The binder covers a largely helical face of a MazG-like family protein from Bacillota, where exposed hydrophobic side chains are bordered by charged and polar ones. It is a 75-residue minibinder with three helices. All structures and binding effects described here are computed, not measured.

Target sequence: MALFDREIDITRNIKIIEWLKSELLTDIANLFKVLVNGVREEVHESVAETLSNIILICYMLGRRLGVSYNSIEIKINNKIKLGIIENHDVEKYYGDLTELAKHLNSSRMQNKV

Starting binder: SSDEEEDLKEKLLFKSAIKFVESIEKLFGDDSPNSKKIRPLIKELKRVLKSGDPAEALLEGADILLKIRDVIRDD

The two are predicted to dock like this:
């Protein structure tokens, strides 16, 4: 019984991982299709929906693969810092990484208050 | 100017899309049997995303992403 239950759990985990990988590709393809019609106010909600799906799937996939949510977030913060130091184009022209760092720090302060 | 801003936005979009494709490429590994089917699709995807017409790049890119999806689902 215990060994049989472990084999069911392993099989279920493998199926979930493969499903998450396929859904990630589907969501990226959907993002490309949403952007085909150009940047308009109507598209902003569809972009936000699609991006939120992608972000959620990345966290779920990471966890199924043994990568903690915190480990992903630490790597994101380090990539933001590195992008600012290296003056990547989105930071150079728009300050996007600086603004994202402010946003993520503000969210942590709100959750701790 | 508007034309220079639009050209810069297009270059940044393609650069970000290439990084997403490289992250996806790592998910499949280099040693799997499916990597031989997926590598030419990834190469074509990178080529299409660098093309000059953004709408065609996005439509062709989406189709190629779904082809890669189908390869992993058939396995």
């Amino acid at each position: 019984m215990a060994l049989f239950d472990r084999e069911i759990d392993i099989t279920r985990n493998i199926k979930i991982i493969e499903w998450l990988k396929s859904e990630l590709l589907t969501d990226i393809a959907n993002l490309f299709k949403v952007l085909v019609n150009g940047v308009r106010e109507e598209v902003h909600e569809s972009v936000a929906e699609t991006l939120s799906n992608i972000i959620l799937i990345c966290y779920m996939l990471g966890r199924r693969l043994g990568v903690s949510y915190n480990s992903i977030e630490i790597k994101i913060n380090n990539k933001i810092k590195l992008g600012i130091i290296e003056n990547h184009d989105v930071e150079k022209y728009y300050g996007d990484l600086t603004e994202l760092a402010k946003h993520l720090n503000s969210s942590r302060m709100q959750n701790k208050v | 100017s508007s034309d220079e801003e639009e050209d810069l936005k297009e270059k940044l979009l393609f650069k970000s899309a290439i990084k997403f494709v490289e992250s996806i490429e790592k998910l499949f590994g280099d040693d799997s049997p499916n990597s031989k089917k997926i590598r030419p699709l990834i190469k074509e995807l990178k080529r299409v995303l660098k093309s000059g017409d953004p709408a065609e790049a996005l439509l062709e890119g989406a189709d190629i992403l779904l082809k890669i999806r189908d390869v992993i689902r058939d396995d």

Each variant is built on the best design so far, called the baseline, and compared with it. All replacements are in the binder.

What happens with L12I, L49K, A55I and L58M together? In helix 1, L12 rests on target D89, and in helix 2, L49 rests on target F32. In helix 3, A55 grazes target V36, while L58 lies against target F32, L35 and V36.

Prediction: The variant is disfavored by the calculation, and the baseline stays. No reliable bound arrangement emerges. A charged lysine beside a hydrophobic patch may be costly, but any of the four could contribute.

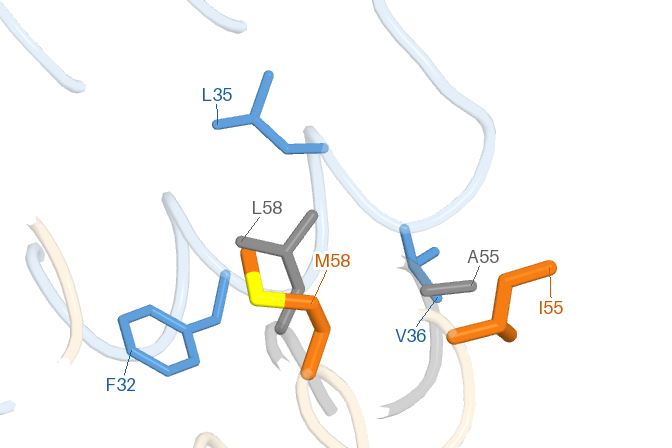
L58M and A55I near target F32, L35 and V36, with old side chains gray, new ones orange and target residues blue. Throughout, dashed lines are the polar contacts of just the one model drawn; the text goes by what most predictions agree on, which may be fewer bonds.

How does the binder respond to L49Y and A62V? L49 meets target F32, and A62 in helix 3 sits against target A29 and K33.

Prediction: This is expected to be a much weaker binder, and it is set aside. Its placement is uncertain. Both side chains grow, so crowding is a plausible cause, perhaps where the small alanine lets two helices approach closely.

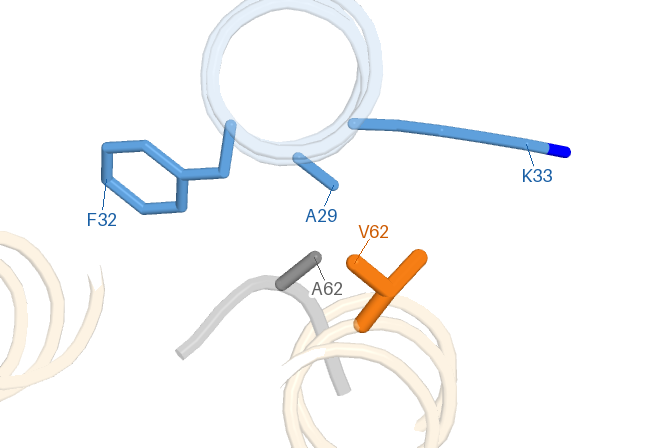
A62V with target A29, F32 and K33.

What do L59V and R69L do in helix 3? L59 contacts target V36, and R69 lies along target S22 and L25.

Prediction: The variant ranks far lower, with no dependable binding position. Valine shortens one hydrophobic contact, while leucine lacks the reach and polar tip that may suit arginine to a site beside serine.

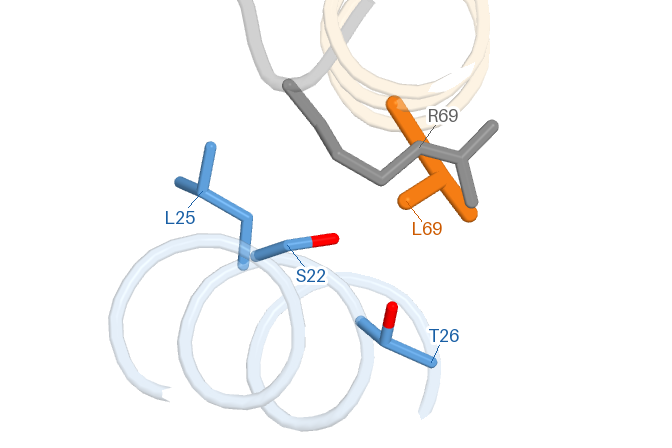
R69L with target S22, L25 and T26.

What comes of L13I in helix 1 and S32R in the loop after it? Neither original residue keeps a steady contact with the target.

Prediction: The modelled interface improves, and both replacements enter the baseline. Binder R32 forms a salt bridge with target E18, despite the like charge of target K21 nearby, and binder F28 gains contact with target L25. I13 still has no lasting partner, so the charge pair is the likelier explanation, though it is not tested alone.

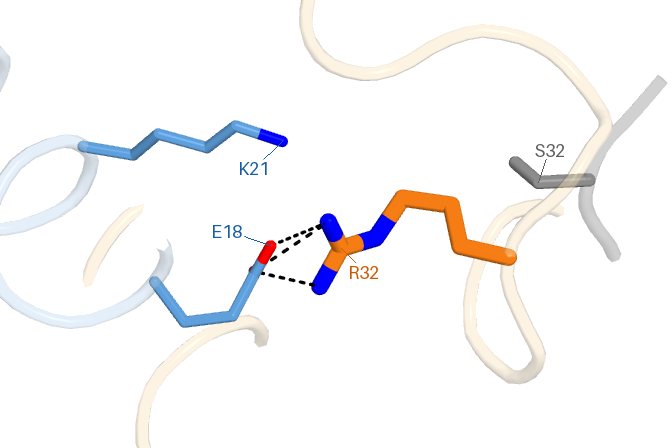
S32R with target E18 and K21.

How do R32H, L58G, L65F and I72V fare? Binder R32 pairs with target E18, and L58 covers target F32, L35 and V36. In helix 3, L65 nestles against target I28, A29 and F32, and I72 skims target E18, S22 and L25.

Prediction: The calculation strongly disfavors this set, which is dropped. The binder cannot be placed with confidence. Histidine probably forfeits the salt bridge, glycine removes a hydrophobic side chain and can loosen a helix, and phenylalanine may be too bulky.

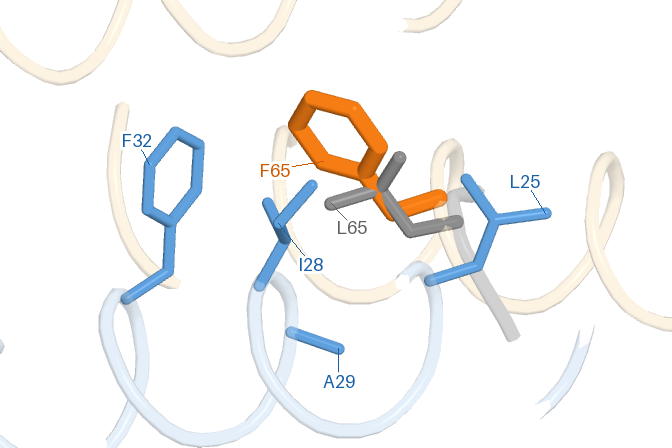
L65F with target L25, I28, A29 and F32.

What is the effect of E5T and K9R? Both positions lie early in helix 1, without consistent target contacts.

Prediction: The ranking is about the same, so the baseline stands. T5 just brushes target Y94 and R9 finds no regular partner, which suggests that little is at stake in these exchanges.

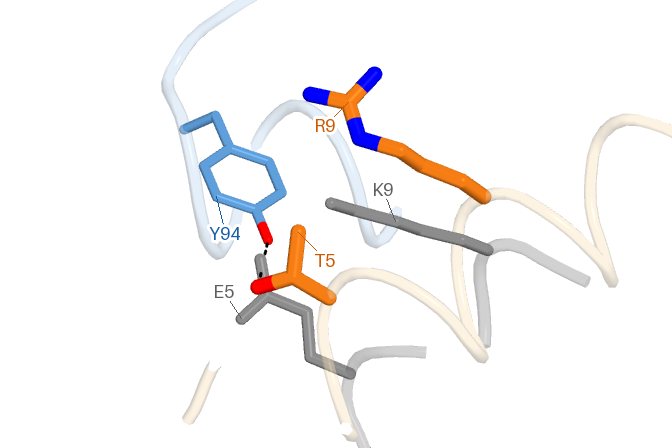
E5T and K9R near target Y94, with the old binder laid onto the new pose.

What about L49T with G61D? Binder L49 leans on target F32, and G61 in helix 3 only grazes the same ring.

Prediction: The modelled interface deteriorates sharply, and neither replacement is kept. T49 loses steady contact, while D61 presses against target F32. Aspartate gives up favorable contact with water when set against a nonpolar ring, so this added contact may be a liability.

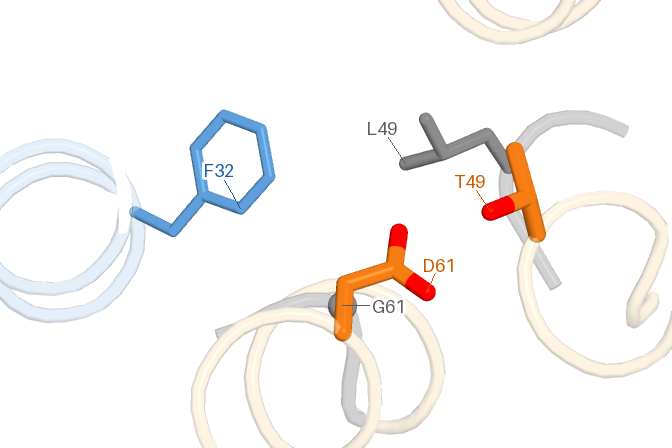
G61D and L49T with target F32.

Where do L27R and L65I lead? L27 in helix 1 makes a backbone hydrogen bond to target K21, and L65 fits against target I28, A29 and F32.

Prediction: Much weaker binding is expected, and the baseline is retained. No trustworthy complex results. Arginine may be repelled by the target lysine, and isoleucine, which branches closer to the backbone, may fit poorly in leucine's place.

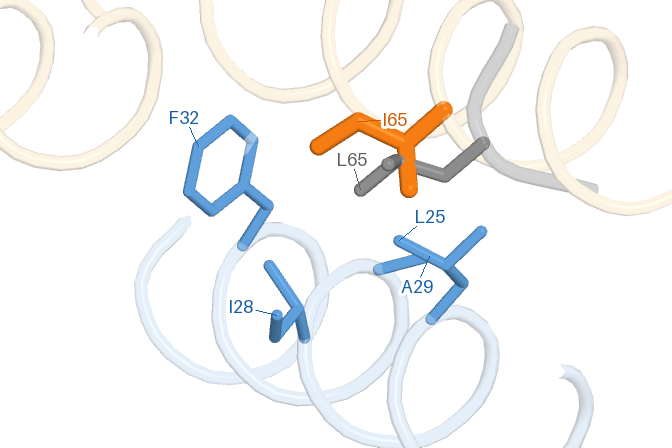
L65I with target L25, I28, A29 and F32.

How does A55S combine with R69L? A55 lightly touches target V36, and R69 runs past target S22 and L25.

Prediction: The pair ranks far below the baseline, leaving the binding position unresolved. R69L has now accompanied a large loss with two different partners. That points to the arginine, although both partners also alter the neighborhood of target V36.

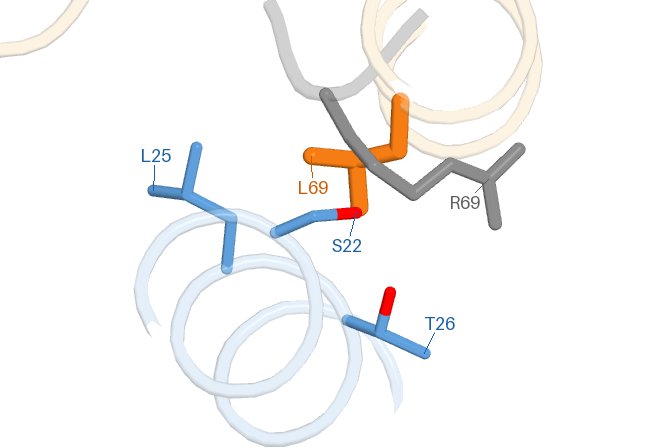
R69L beside target S22, L25 and T26.

What follows from L12R, I68M, R69K and R73A? L12 has no steady contact in this baseline. In helix 3, I68 touches target L25, R69 touches target S22 and L25, and R73 hydrogen-bonds to target S22 and forms a salt bridge with target E23.

Prediction: This variant is heavily disfavored by the calculation and has no well-defined placement. Alanine cannot make either polar link of R73. Lysine preserves the charge at 69, but among so many changes its adequacy cannot be judged.

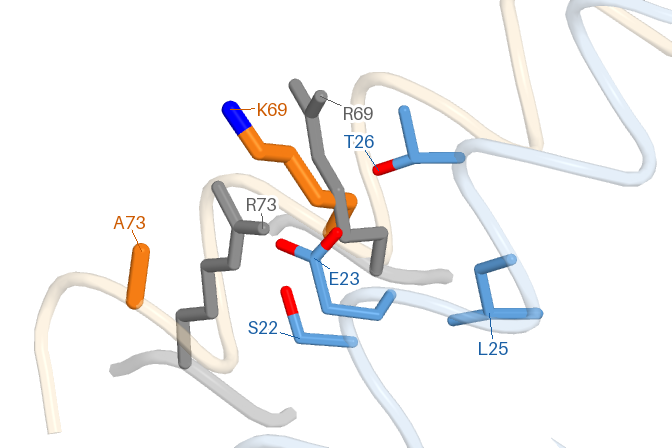
R69K and R73A with target S22, E23, L25 and T26.

What if L49M, L58M, G61L and L65I are made at once? All four original residues border target F32, G61 only faintly. L58 also reaches target L35 and V36, and L65 reaches target I28 and A29.

Prediction: The variant is expected to bind far more weakly and is discarded. The model settles on no convincing complex. Every new side chain is hydrophobic, so shape and available room probably matter here too.

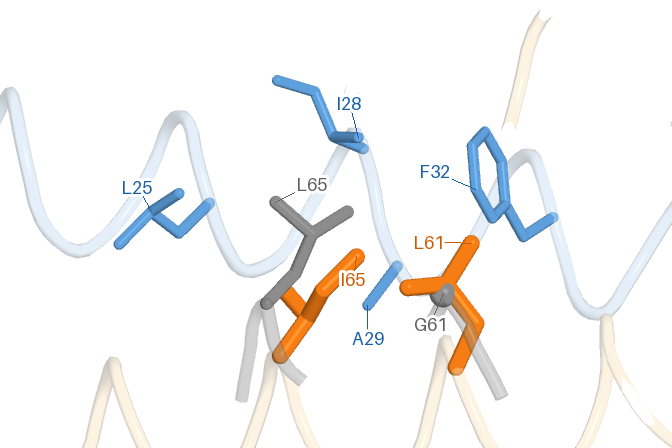
L65I and G61L with target L25, I28, A29 and F32.

How do A17M and F20I play out in helix 1? A17 has no lasting target contact, and F20 rests on target I28.

Prediction: The modelled interface improves greatly, making this the new baseline. M17 reaches target F32, while I20 keeps the contact with target I28. The longer methionine may fill unused space, and the smaller isoleucine may ease the fit, but their shares cannot be separated.

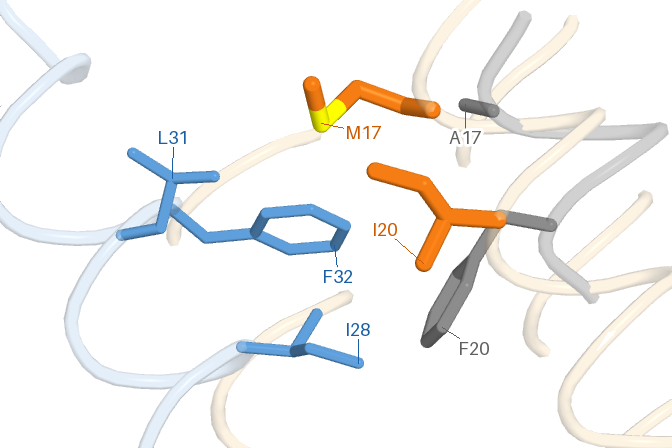
F20I and A17M with target I28, L31 and F32.

What results from L12F, L45I, G61V and R73D? L12 now lies on target V90 and Y94. Both L45 in helix 2 and G61 skim target F32, and R73 links to target S22 and E23.

Prediction: The variant ranks much lower and is not adopted. F12 and I45 hold no steady contacts, and V61 meets target F32 while binder L49 loses it, suggesting crowding. D73 keeps a hydrogen bond to target S22, but its negative charge cannot pair with target E23.

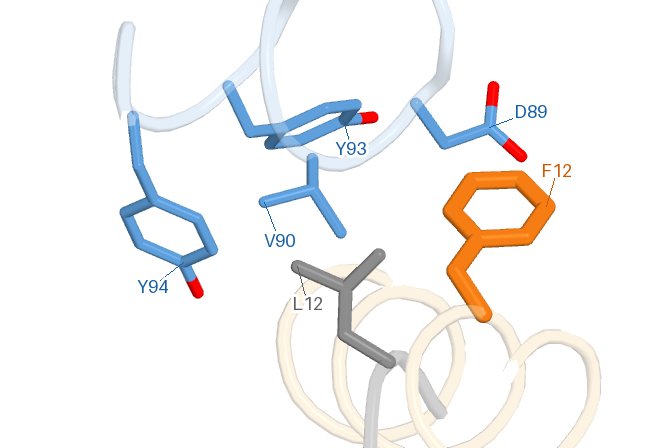
L12F with target D89, V90, Y93 and Y94.

What do I20V and L58M bring? I20 contacts target I28, and L58 spans target F32, L35 and V36.

Prediction: A weaker binder is expected, so the baseline holds. V20 still touches target I28, while M58 keeps target F32 and V36 but loses L35. Leucine's forked end may cover this patch better, though the smaller valine could also cost something.

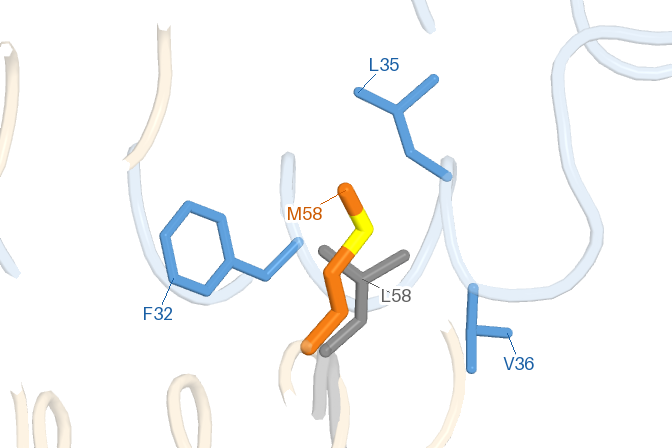
L58M with target F32, L35 and V36.

How does L49V pair with L66F? L49 sits on target F32, and L66 in helix 3 sits on target A29.

Prediction: The ranking is essentially unchanged, and the baseline remains. V49 loses regular contact, while F66 spreads over target T26, A29 and K33. A gain may offset a loss, or both may be minor. Either way, the leucine at 49 is not indispensable.

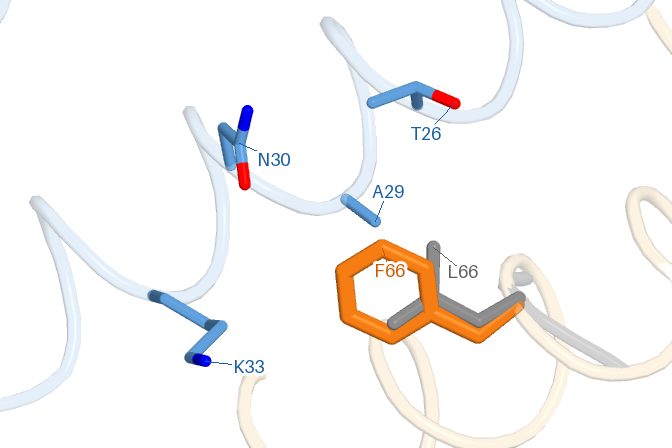
L66F with target T26, A29, N30 and K33.

What happens with K9Q, M17F, L59I and I68V? K9 brushes target Y94, M17 meets target F32, L59 meets target V36, and I68 meets target L25.

Prediction: The calculation favors this variant, and all four replacements are carried forward. F17 contacts target L31, F32 and L35, while Q9, I59 and V68 keep their predecessors' partners. The aromatic ring's wider coverage is the likeliest reason, although no variant isolates it.

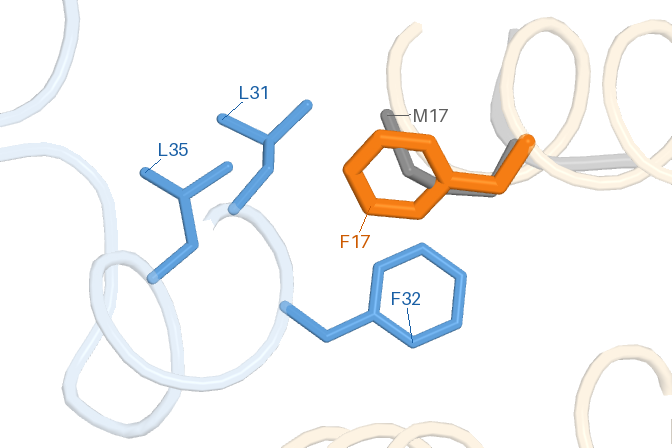
M17F with target L31, F32 and L35.

That variant is the best overall and ranks far above the start, with a confidently predicted interface. It carries K9Q, L13I, A17F, F20I, S32R, L59I and I68V.

Final binder: SSDEEEDLQEKLIFKSFIKIVESIEKLFGDDRPNSKKIRPLIKELKRVLKSGDPAEALIEGADILLKVRDVIRDD

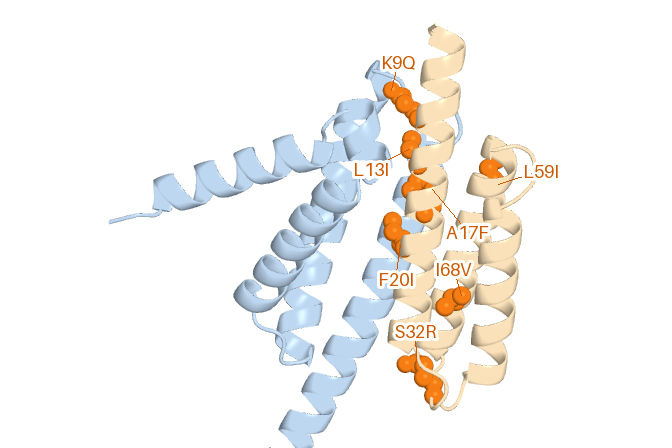
The final complex, with the target pale blue, the binder pale orange and side chains that differ from the start as orange spheres.

For this target, the predictions favor closely fitted hydrophobic coverage of its L25, I28, A29, L31, F32, L35 and V36. The binder supplies a large nonpolar residue at 17, isoleucine at 20, leucines at 58 and 65, and aliphatic side chains at 24, 59 and 68. Small residues appear to suit binder positions 61 and 62. At the margin, binder L8 and L12 rest against target Y94.

Around that core, the predictions favor binder arginines: R32 paired with target E18, R69 beside target S22 and T26, and R73 linked to target S22 and E23. They discourage charge against target F32, added bulk at binder 61 or 62, reshaping binder L58 or L65, and removing those arginines. Because replacements always come in groups, each of these preferences remains an inference.